# Tuning a minibinder against a four-helix bundle

The starting design is a 75-residue helical minibinder set against a four-helix bundle protein from unclassified Gemmatimonadota. Nothing here is measured in a laboratory: every structure and every outcome is computed.

Target: MMPFERLEAWQCCHTLFLAIYRVTSRFPKHELYGLTSQMRRAAFSAPANIAEGSAKQGPREFRRFLDIALGSLAELAYAIRATTDLGLLTMEESRQLDELRAKAGRVTWGLYRRVQKLSNQHHRPTFQPSNLLTLPGGRS

Starting binder: NEEAEAIARKIMEEISGLSDQSKKDMVNFLEGLQDADPDEPEEDVIRLIRYFVMIGGYSEKVQELLIEYLRALRA

Predicted starting complex, target first:
């Protein structure tokens, strides 16, 4: 097992990539060098950049690759909408892909934040946004 | 930071009609912005804000507030 395979962010992005690849295999042949190619490139890019970034020597470099992965996930959000509007995805396929993409985004952002903390030497602020989920105000 | 806290409250009010998961995702993102390297160029962090908004399906108003929040954190 490669070290990056232990990362939940990679696992989620890899699952999304496989789903995109499977669904785009049904796209019309004239999309092979259009939407099919573009979606597969973006879907592959996310887990590939997580894997490459995890091998780099430092959290700043890792975050740079995670930035690229997040950009690919944003591109996929548009592509899923576009292919749904064009009738290339069924509504069930669109819903399923969008759920996988949303989870991949959450977990990848979580990894970005964890790596960010490894490079951050400042104390945490007294205001904590988590307080907004249950009660108003922060702590000072 | 009083200003940043006030903006965060506006953000949570703006998304009050969204799912519990969307609210939790936003809180995690706000905490991530607080942890951002102060030497990281503003334009790079704004790009991450745009990605987050697109990925999460948030409104343009939320995006504007997130940029204001970032700027308040760095003031």
């Amino acid at each position: 097992m490669m070290p990056f395979e232990r990362l939940e962010a990679w696992q989620c992005c890899h699952t999304l990539f496989l789903a995109i690849y499977r669904v785009t295999s049904r796209f019309p042949k004239h999309e092979l060098y259009g939407l099919t190619s573009q979606m597969r490139r973006a879907a592959f890019s996310a887990p590939a950049n997580i894997a490459e970034g995890s091998a780099k020597q430092g959290p700043r470099e890792f975050r740079r690759f995670l930035d690229i992965a997040l950009g690919s996930l944003a591109e996929l959000a548009y592509a899923i909408r576009a292919t749904t509007d064009l009738g290339l995805l069924t509504m069930e396929e669109s819903r399923q892909l969008d759920e996988l993409r949303a989870k991949a985004g959450r977990v990848t952002w979580g990894l970005y934040r964890r790596v960010q903390k490894l490079s951050n030497q400042h104390h945490r602020p007294t205001f904590q946004p988590s307080n907004l989920l249950t009660l108003p105000g922060g702590r000072s | 930071n009083e200003e940043a806290e006030a903006i965060a409250r506006k953000i949570m009010e703006e998304i009050s009609g969204l799912s519990d998961q969307s609210k939790k995702d936003m809180v995690n993102f706000l905490e991530g912005l607080q942890d951002a390297d102060p030497d990281e160029p503003e334009e790079d962090v704004i790009r991450l804000i745009r990605y987050f908004v697109m990925i999460g399906g948030y409104s343009e108003k939320v995006q504007e507030l997130l940029i204001e929040y970032l700027r308040a954190l760095r003031a």

Binder helix 3 lays Y51, M54 and I55 on a target patch formed by L70, G71, L73 and A74, while its R47 pairs with target D67. Helix 2 runs past target R106, W109 and R113, and also meets P129. Helix 1 rests against target F127 and L132. Each mutant is built from the current lead, the best design so far, and compared with it. All mutations are in the binder.

## 1. A8Y and D35T

With A8Y and D35T, the binder is predicted to grip the target less well. In the lead, A8 on helix 1 touches target F127. D35 on helix 2 forms a salt bridge with target R113, leans on K117 and has a backbone hydrogen bond with N120. The mutant cannot be placed reliably, so crowding by tyrosine and loss of charge both remain possible causes.

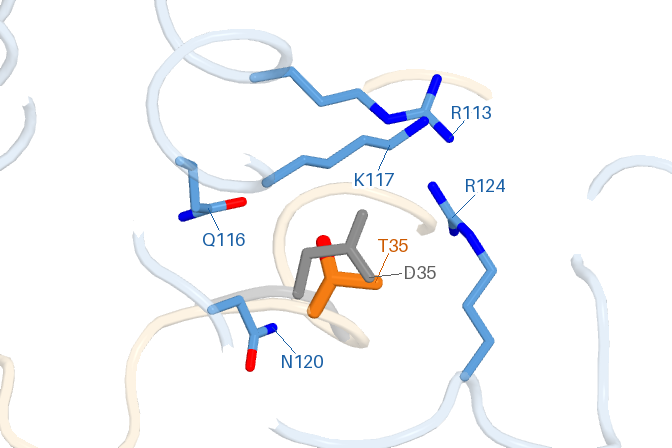
D35T overlaid on the earlier pose, with the old side chain gray, the new one orange, and target residues including R113, K117 and N120 blue. Only one of the repeated predictions is pictured each time, with dashes for its possible hydrogen bonds; the text counts only contacts that most of the models share.

## 2. Y51K

For Y51K, the prediction is that binding worsens. The tyrosine on helix 3 covers target L70, G71 and A74, a surface whose small residues leave room for a flat ring. The lysine mutant has no dependable pose, and a flexible, charged chain probably makes a poor cover for this nonpolar patch.

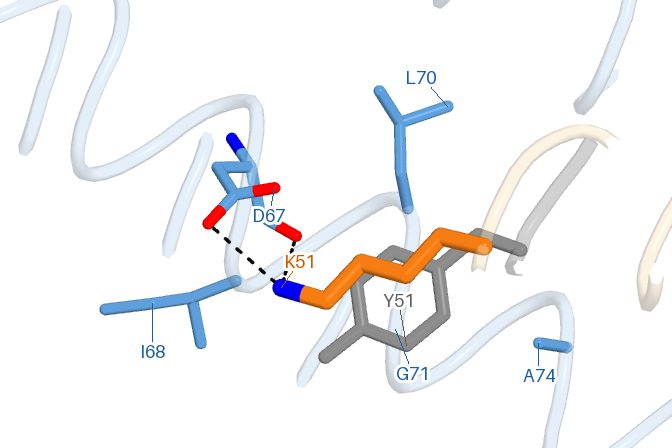
Y51K beside target D67, L70, G71 and A74.

## 3. D35T

Here D35T alone lowers predicted binding and leaves the binder's placement uncertain. It therefore does harm without A8Y, whose own effect remains unknown. Threonine cannot replace the salt bridge to target R113, and its branching near the backbone may also suit the helix poorly.

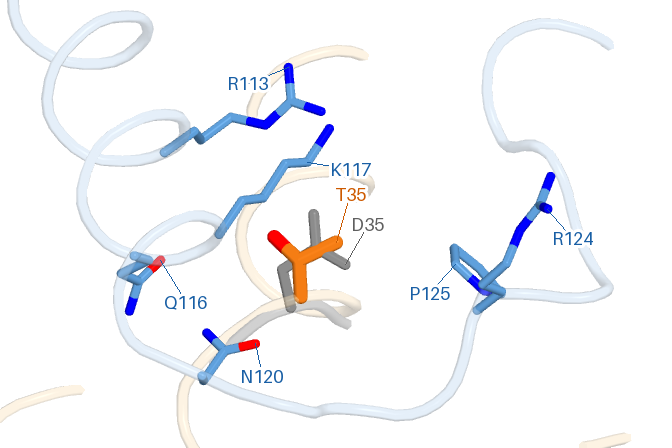
D35T near target R113, K117 and N120.

## 4. N28M and G32F

Together, N28M and G32F are likely a setback for predicted binding. Both original residues on helix 2 just graze target W109 and R113, and G32 also brushes Q116. Larger side chains could fill that space or overfill it. With no trustworthy pose for the mutant, we cannot assign blame to either mutation.

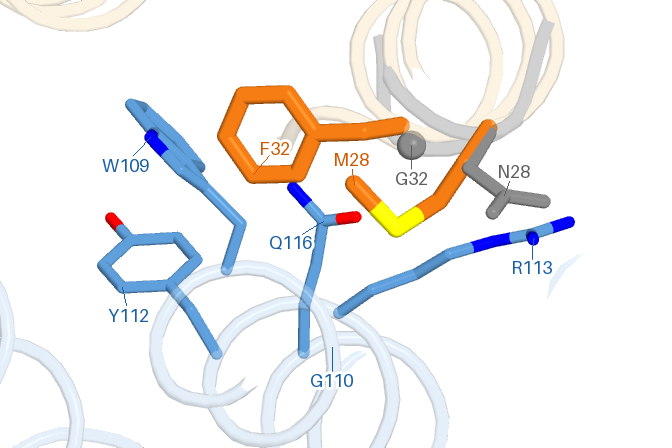
N28M and G32F opposite target W109, Y112, R113 and Q116.

## 5. Q34W

With Q34W, the modelled grip weakens. Q34 on helix 2 lies against target P125 and P129 and hydrogen-bonds to the backbone of F127. No clear pose emerges for the mutant. A bulky indole plausibly cannot reproduce the slender amide's reach to that backbone. The starting design remains the current lead.

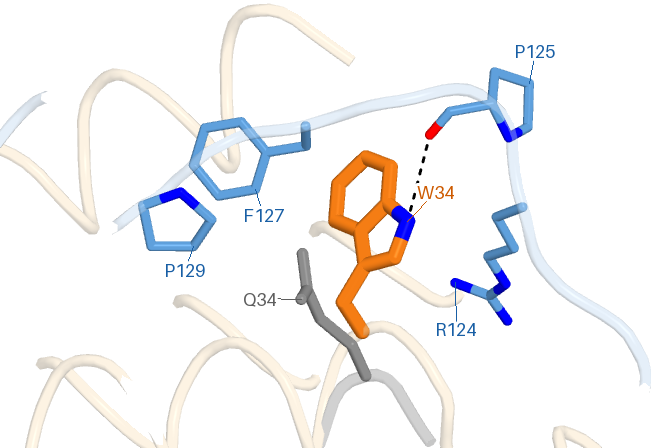
Q34W near target P125, F127 and P129.

## 6. G56F

For G56F, computed binding improves greatly. Glycine at this helix 3 position makes no lasting contact, whereas phenylalanine reaches target A102, G105 and R106. Small residues on a helix leave a shallow hollow, and filling it likely buries useful nonpolar surface. Binder E31 loses its packing against target R113, as does binder Q34 against P125, yet this mutant becomes the current lead.

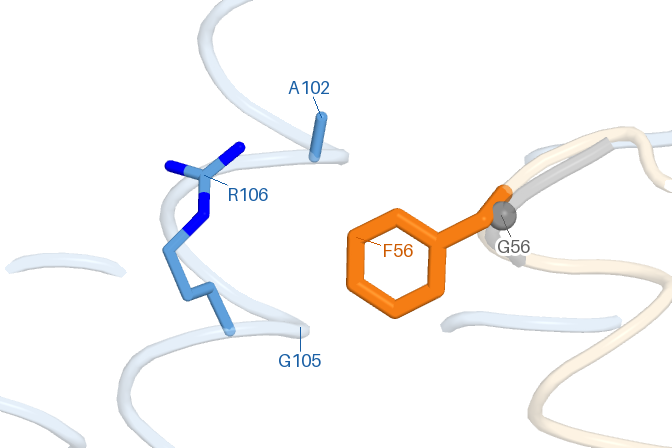
G56F facing target A102, G105 and R106.

## 7. D35T

Here D35T, now in the presence of F56, lowers predicted binding. Threonine keeps the backbone hydrogen bond with target N120 but loses the aspartate's salt bridges to R113 and K117. Binder Q34 regains contact with target P125, evidently without making up the difference. This suggests that negative charge matters at position 35.

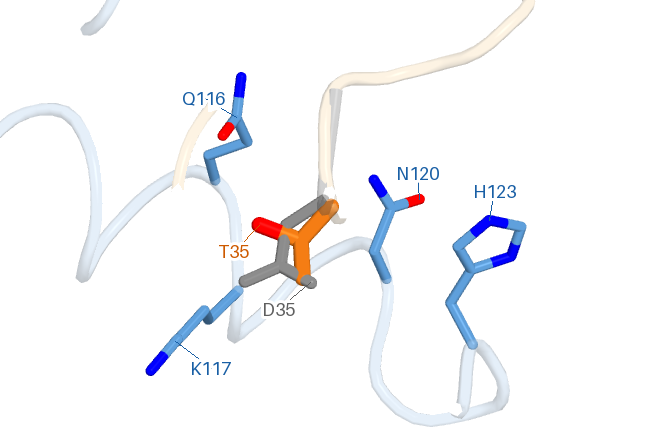
D35T with target Q116, K117 and N120, the old binder overlaid on the new pose.

## 8. R47P

R47P is likely a large setback for modelled binding, and the mutant finds no convincing pose. The mutation removes the salt bridge to target D67. Proline also lacks the backbone NH needed for helical hydrogen bonding, so it may distort helix 3. These two possible costs cannot be separated here.

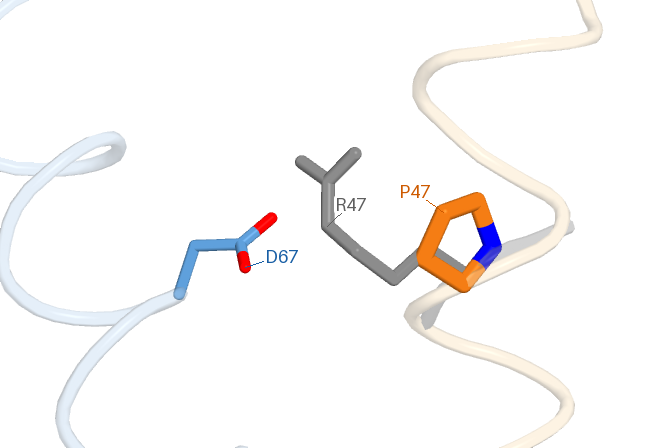
R47P overlaid on the earlier pose beside target D67.

## 9. N28M

With N28M, the binder is expected to grip about as well as before. In the current lead, N28 hydrogen-bonds to target R113. Methionine instead rests on target W109, and binder Q34 again meets P125. Exchanging a polar contact for nonpolar ones appears to be an even trade, and N28 stays.

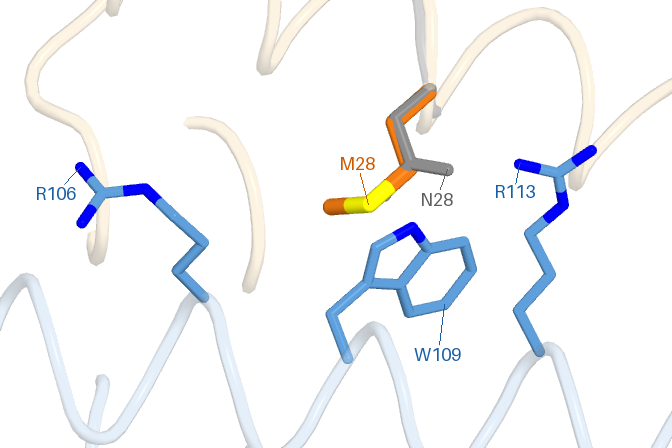
N28M with target R106, W109 and R113, the old binder overlaid on the new pose.

## 10. F56L

For F56L, predicted binding holds. Leucine keeps the contact with target A102 while giving up G105 and R106. An aromatic ring thus seems unnecessary: what leucine and phenylalanine share, and glycine lacks, is a hydrophobic side chain that reaches A102. The lead keeps F56.

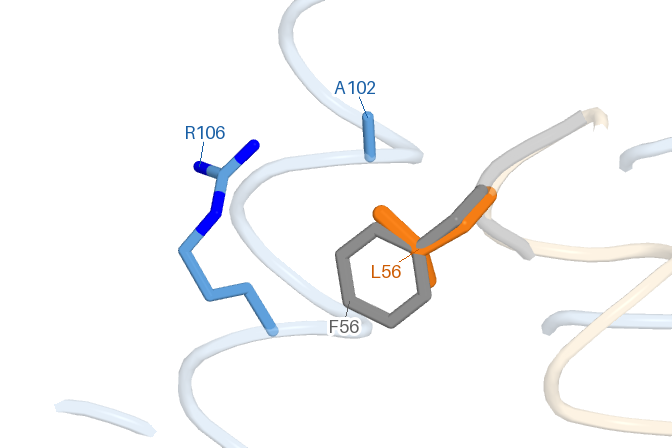
F56L with target A102 and R106, the old binder overlaid on the new pose.

## 11. F29W and D37L

Here F29W and D37L lower computed binding. Either ring at position 29 of helix 2 sits against target W109. Loop residue D37 skims target R60, Q116 and N120, whereas leucine finds no regular partner. Binder D35 gains packing against target K117. Losing an acid near R60 could matter, as could the larger ring, but the contacts do not settle it.

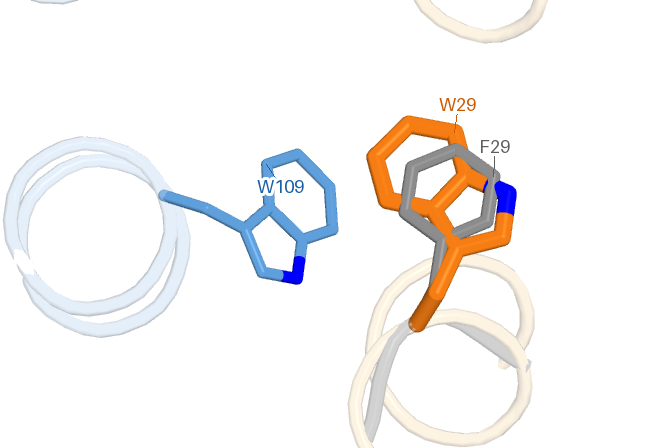
F29W beside target W109, the old binder overlaid on the new pose.

## 12. Y51K

Y51K, made on the F56 lead, is likely a step back in predicted binding. Lysine still touches target L70 and G71 but leaves A74. It forms a salt bridge with target D67 and a hydrogen bond to its backbone, while binder R47 loses its own bridge there. The new charge seems merely to take over a neighbor's partner, at the price of the ring's coverage.

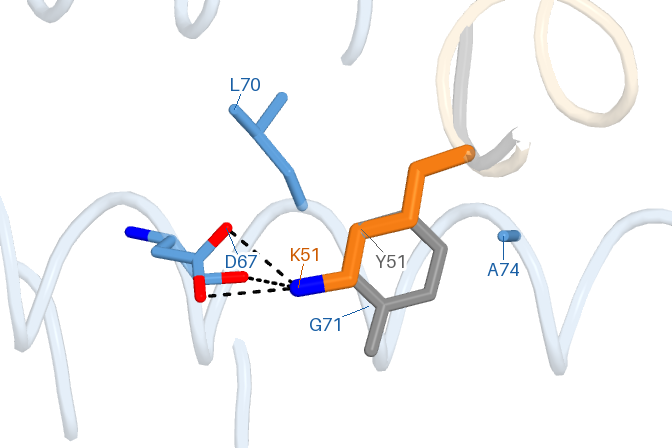
Y51K with target D67, L70, G71 and A74, the old binder overlaid on the new pose.

## 13. I55V

With I55V, the predicted grip is far weaker. I55 on helix 3 nestles among target L70, L73 and A74 and has a backbone hydrogen bond with R101. Valine is only one carbon smaller, yet the mutant cannot be positioned with any assurance. Isoleucine's extra reach is probably needed to fill this site.

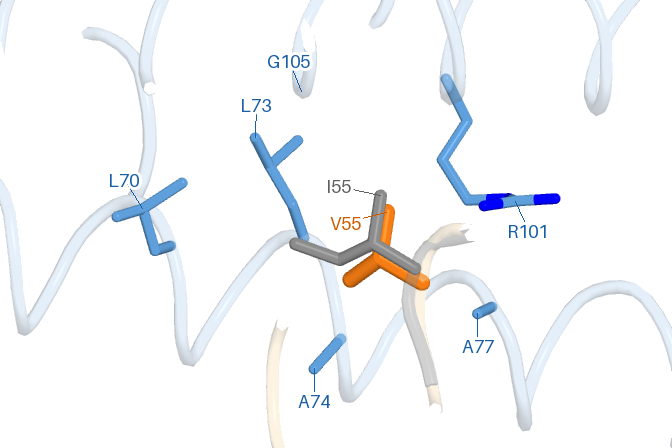
I55V overlaid on the earlier pose among target L70, L73, A74 and R101.

## 14. I7T and A36V

For I7T with A36V, modelled binding improves. Position 7 on helix 1 has no persistent target contact in either form. In the loop, A36 brushes target Q116 and N120, and valine brushes only Q116. Binder D35 gains a backbone hydrogen bond with Q116 but loses its salt bridge to target R113, and binder E40 loses its bridge to target R63. These shifts do not clearly explain the gain, and neither mutation can be credited alone. Both pass into the current lead.

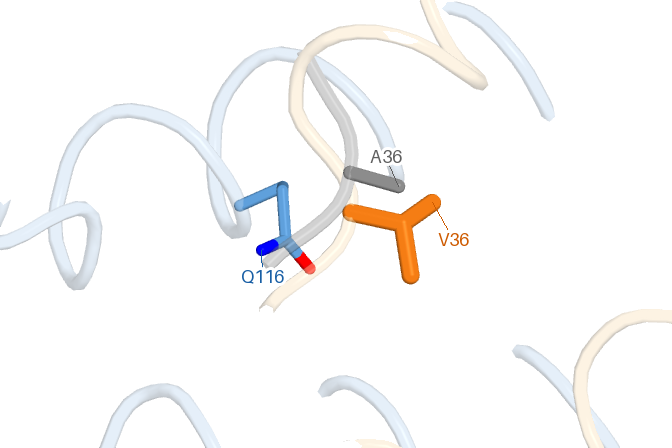
A36V beside target Q116.

## 15. D37E and I55F

Here D37E and I55F lower predicted binding sharply, leaving no reliable pose. D37E lengthens a loop residue in light contact with target R60 and Q116 while preserving its charge. I55F puts a rigid ring where isoleucine fits against target L70, L73 and A74. Overfilling that site is a reasonable suspicion, although the paired mutation prevents a firm conclusion.

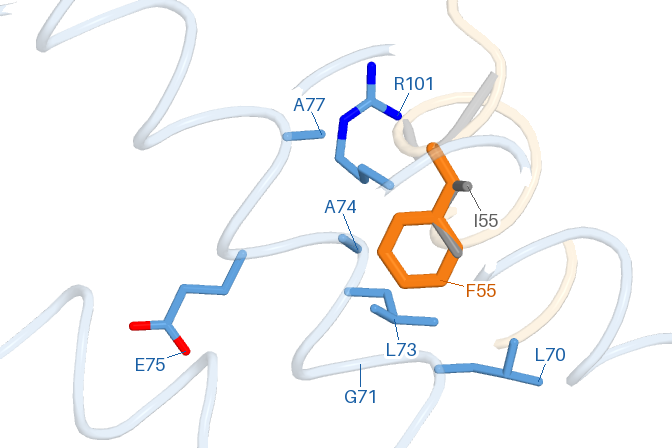
I55F overlaid on the earlier pose among target L70, L73, A74 and R101.

## 16. G32I

G32I is likely an improvement in predicted binding. Where glycine hardly reaches the target, isoleucine settles against W109, Y112 and R113 and has a backbone hydrogen bond with Q116. Binder L48 and F52 now meet target W109 too, and binder D35 leans on Q116, though binder N28 loses a backbone hydrogen bond with W109.

Isoleucine appears to complete a hydrophobic cluster around the tryptophan. Bulk alone may not suffice, since G32F fares worse, albeit paired with N28M on an earlier lead. G32I is carried forward.

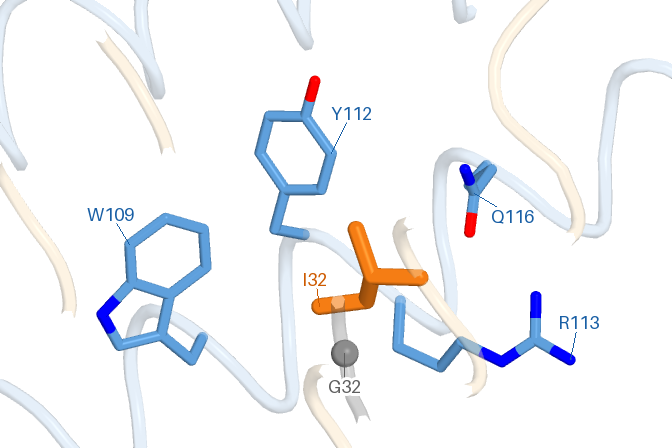
G32I facing target W109, Y112, R113 and Q116.

## What the target wants

The best design overall combines I7T, G32I, A36V and G56F, and is predicted to bind far better than the start.

Final binder: NEEAEATARKIMEEISGLSDQSKKDMVNFLEILQDVDPDEPEEDVIRLIRYFVMIFGYSEKVQELLIEYLRALRA

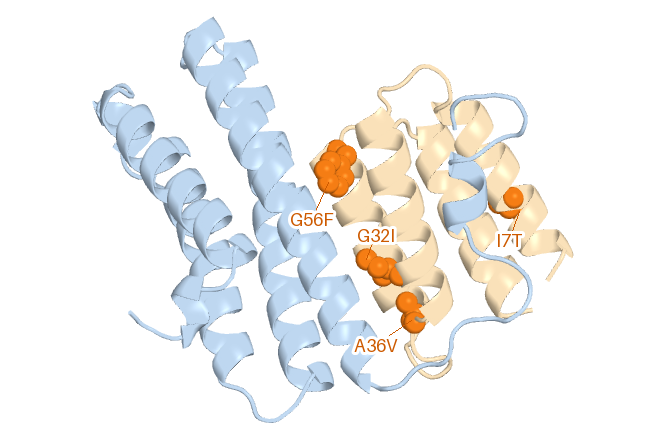
The final complex, with the target pale blue, the binder pale orange and the side chains changed by I7T, G32I, A36V and G56F as orange spheres.

The predictions favor closely fitted nonpolar side chains on binder helix 3: tyrosine at 51 over target L70, G71 and A74, isoleucine at 55 against L70, L73 and A74, and phenylalanine or leucine at 56 reaching A102. On helix 2 they favor isoleucine at 32, which joins binder F29, L48, F52 and F56 around target W109.

Around this core, they favor binder R47 opposite target D67, binder Q34 at the backbone of target F127, and binder D35, which again pairs with target R113 in the final model. Binder T7 and V36 are supported only as a pair.

They argue against leaving glycine at 32 or 56, shortening I55, putting lysine at 51 or tryptophan at 34, trading the acid at 35 for threonine, and introducing proline at 47. A ring at 55 is also suspect, though it is never tested alone.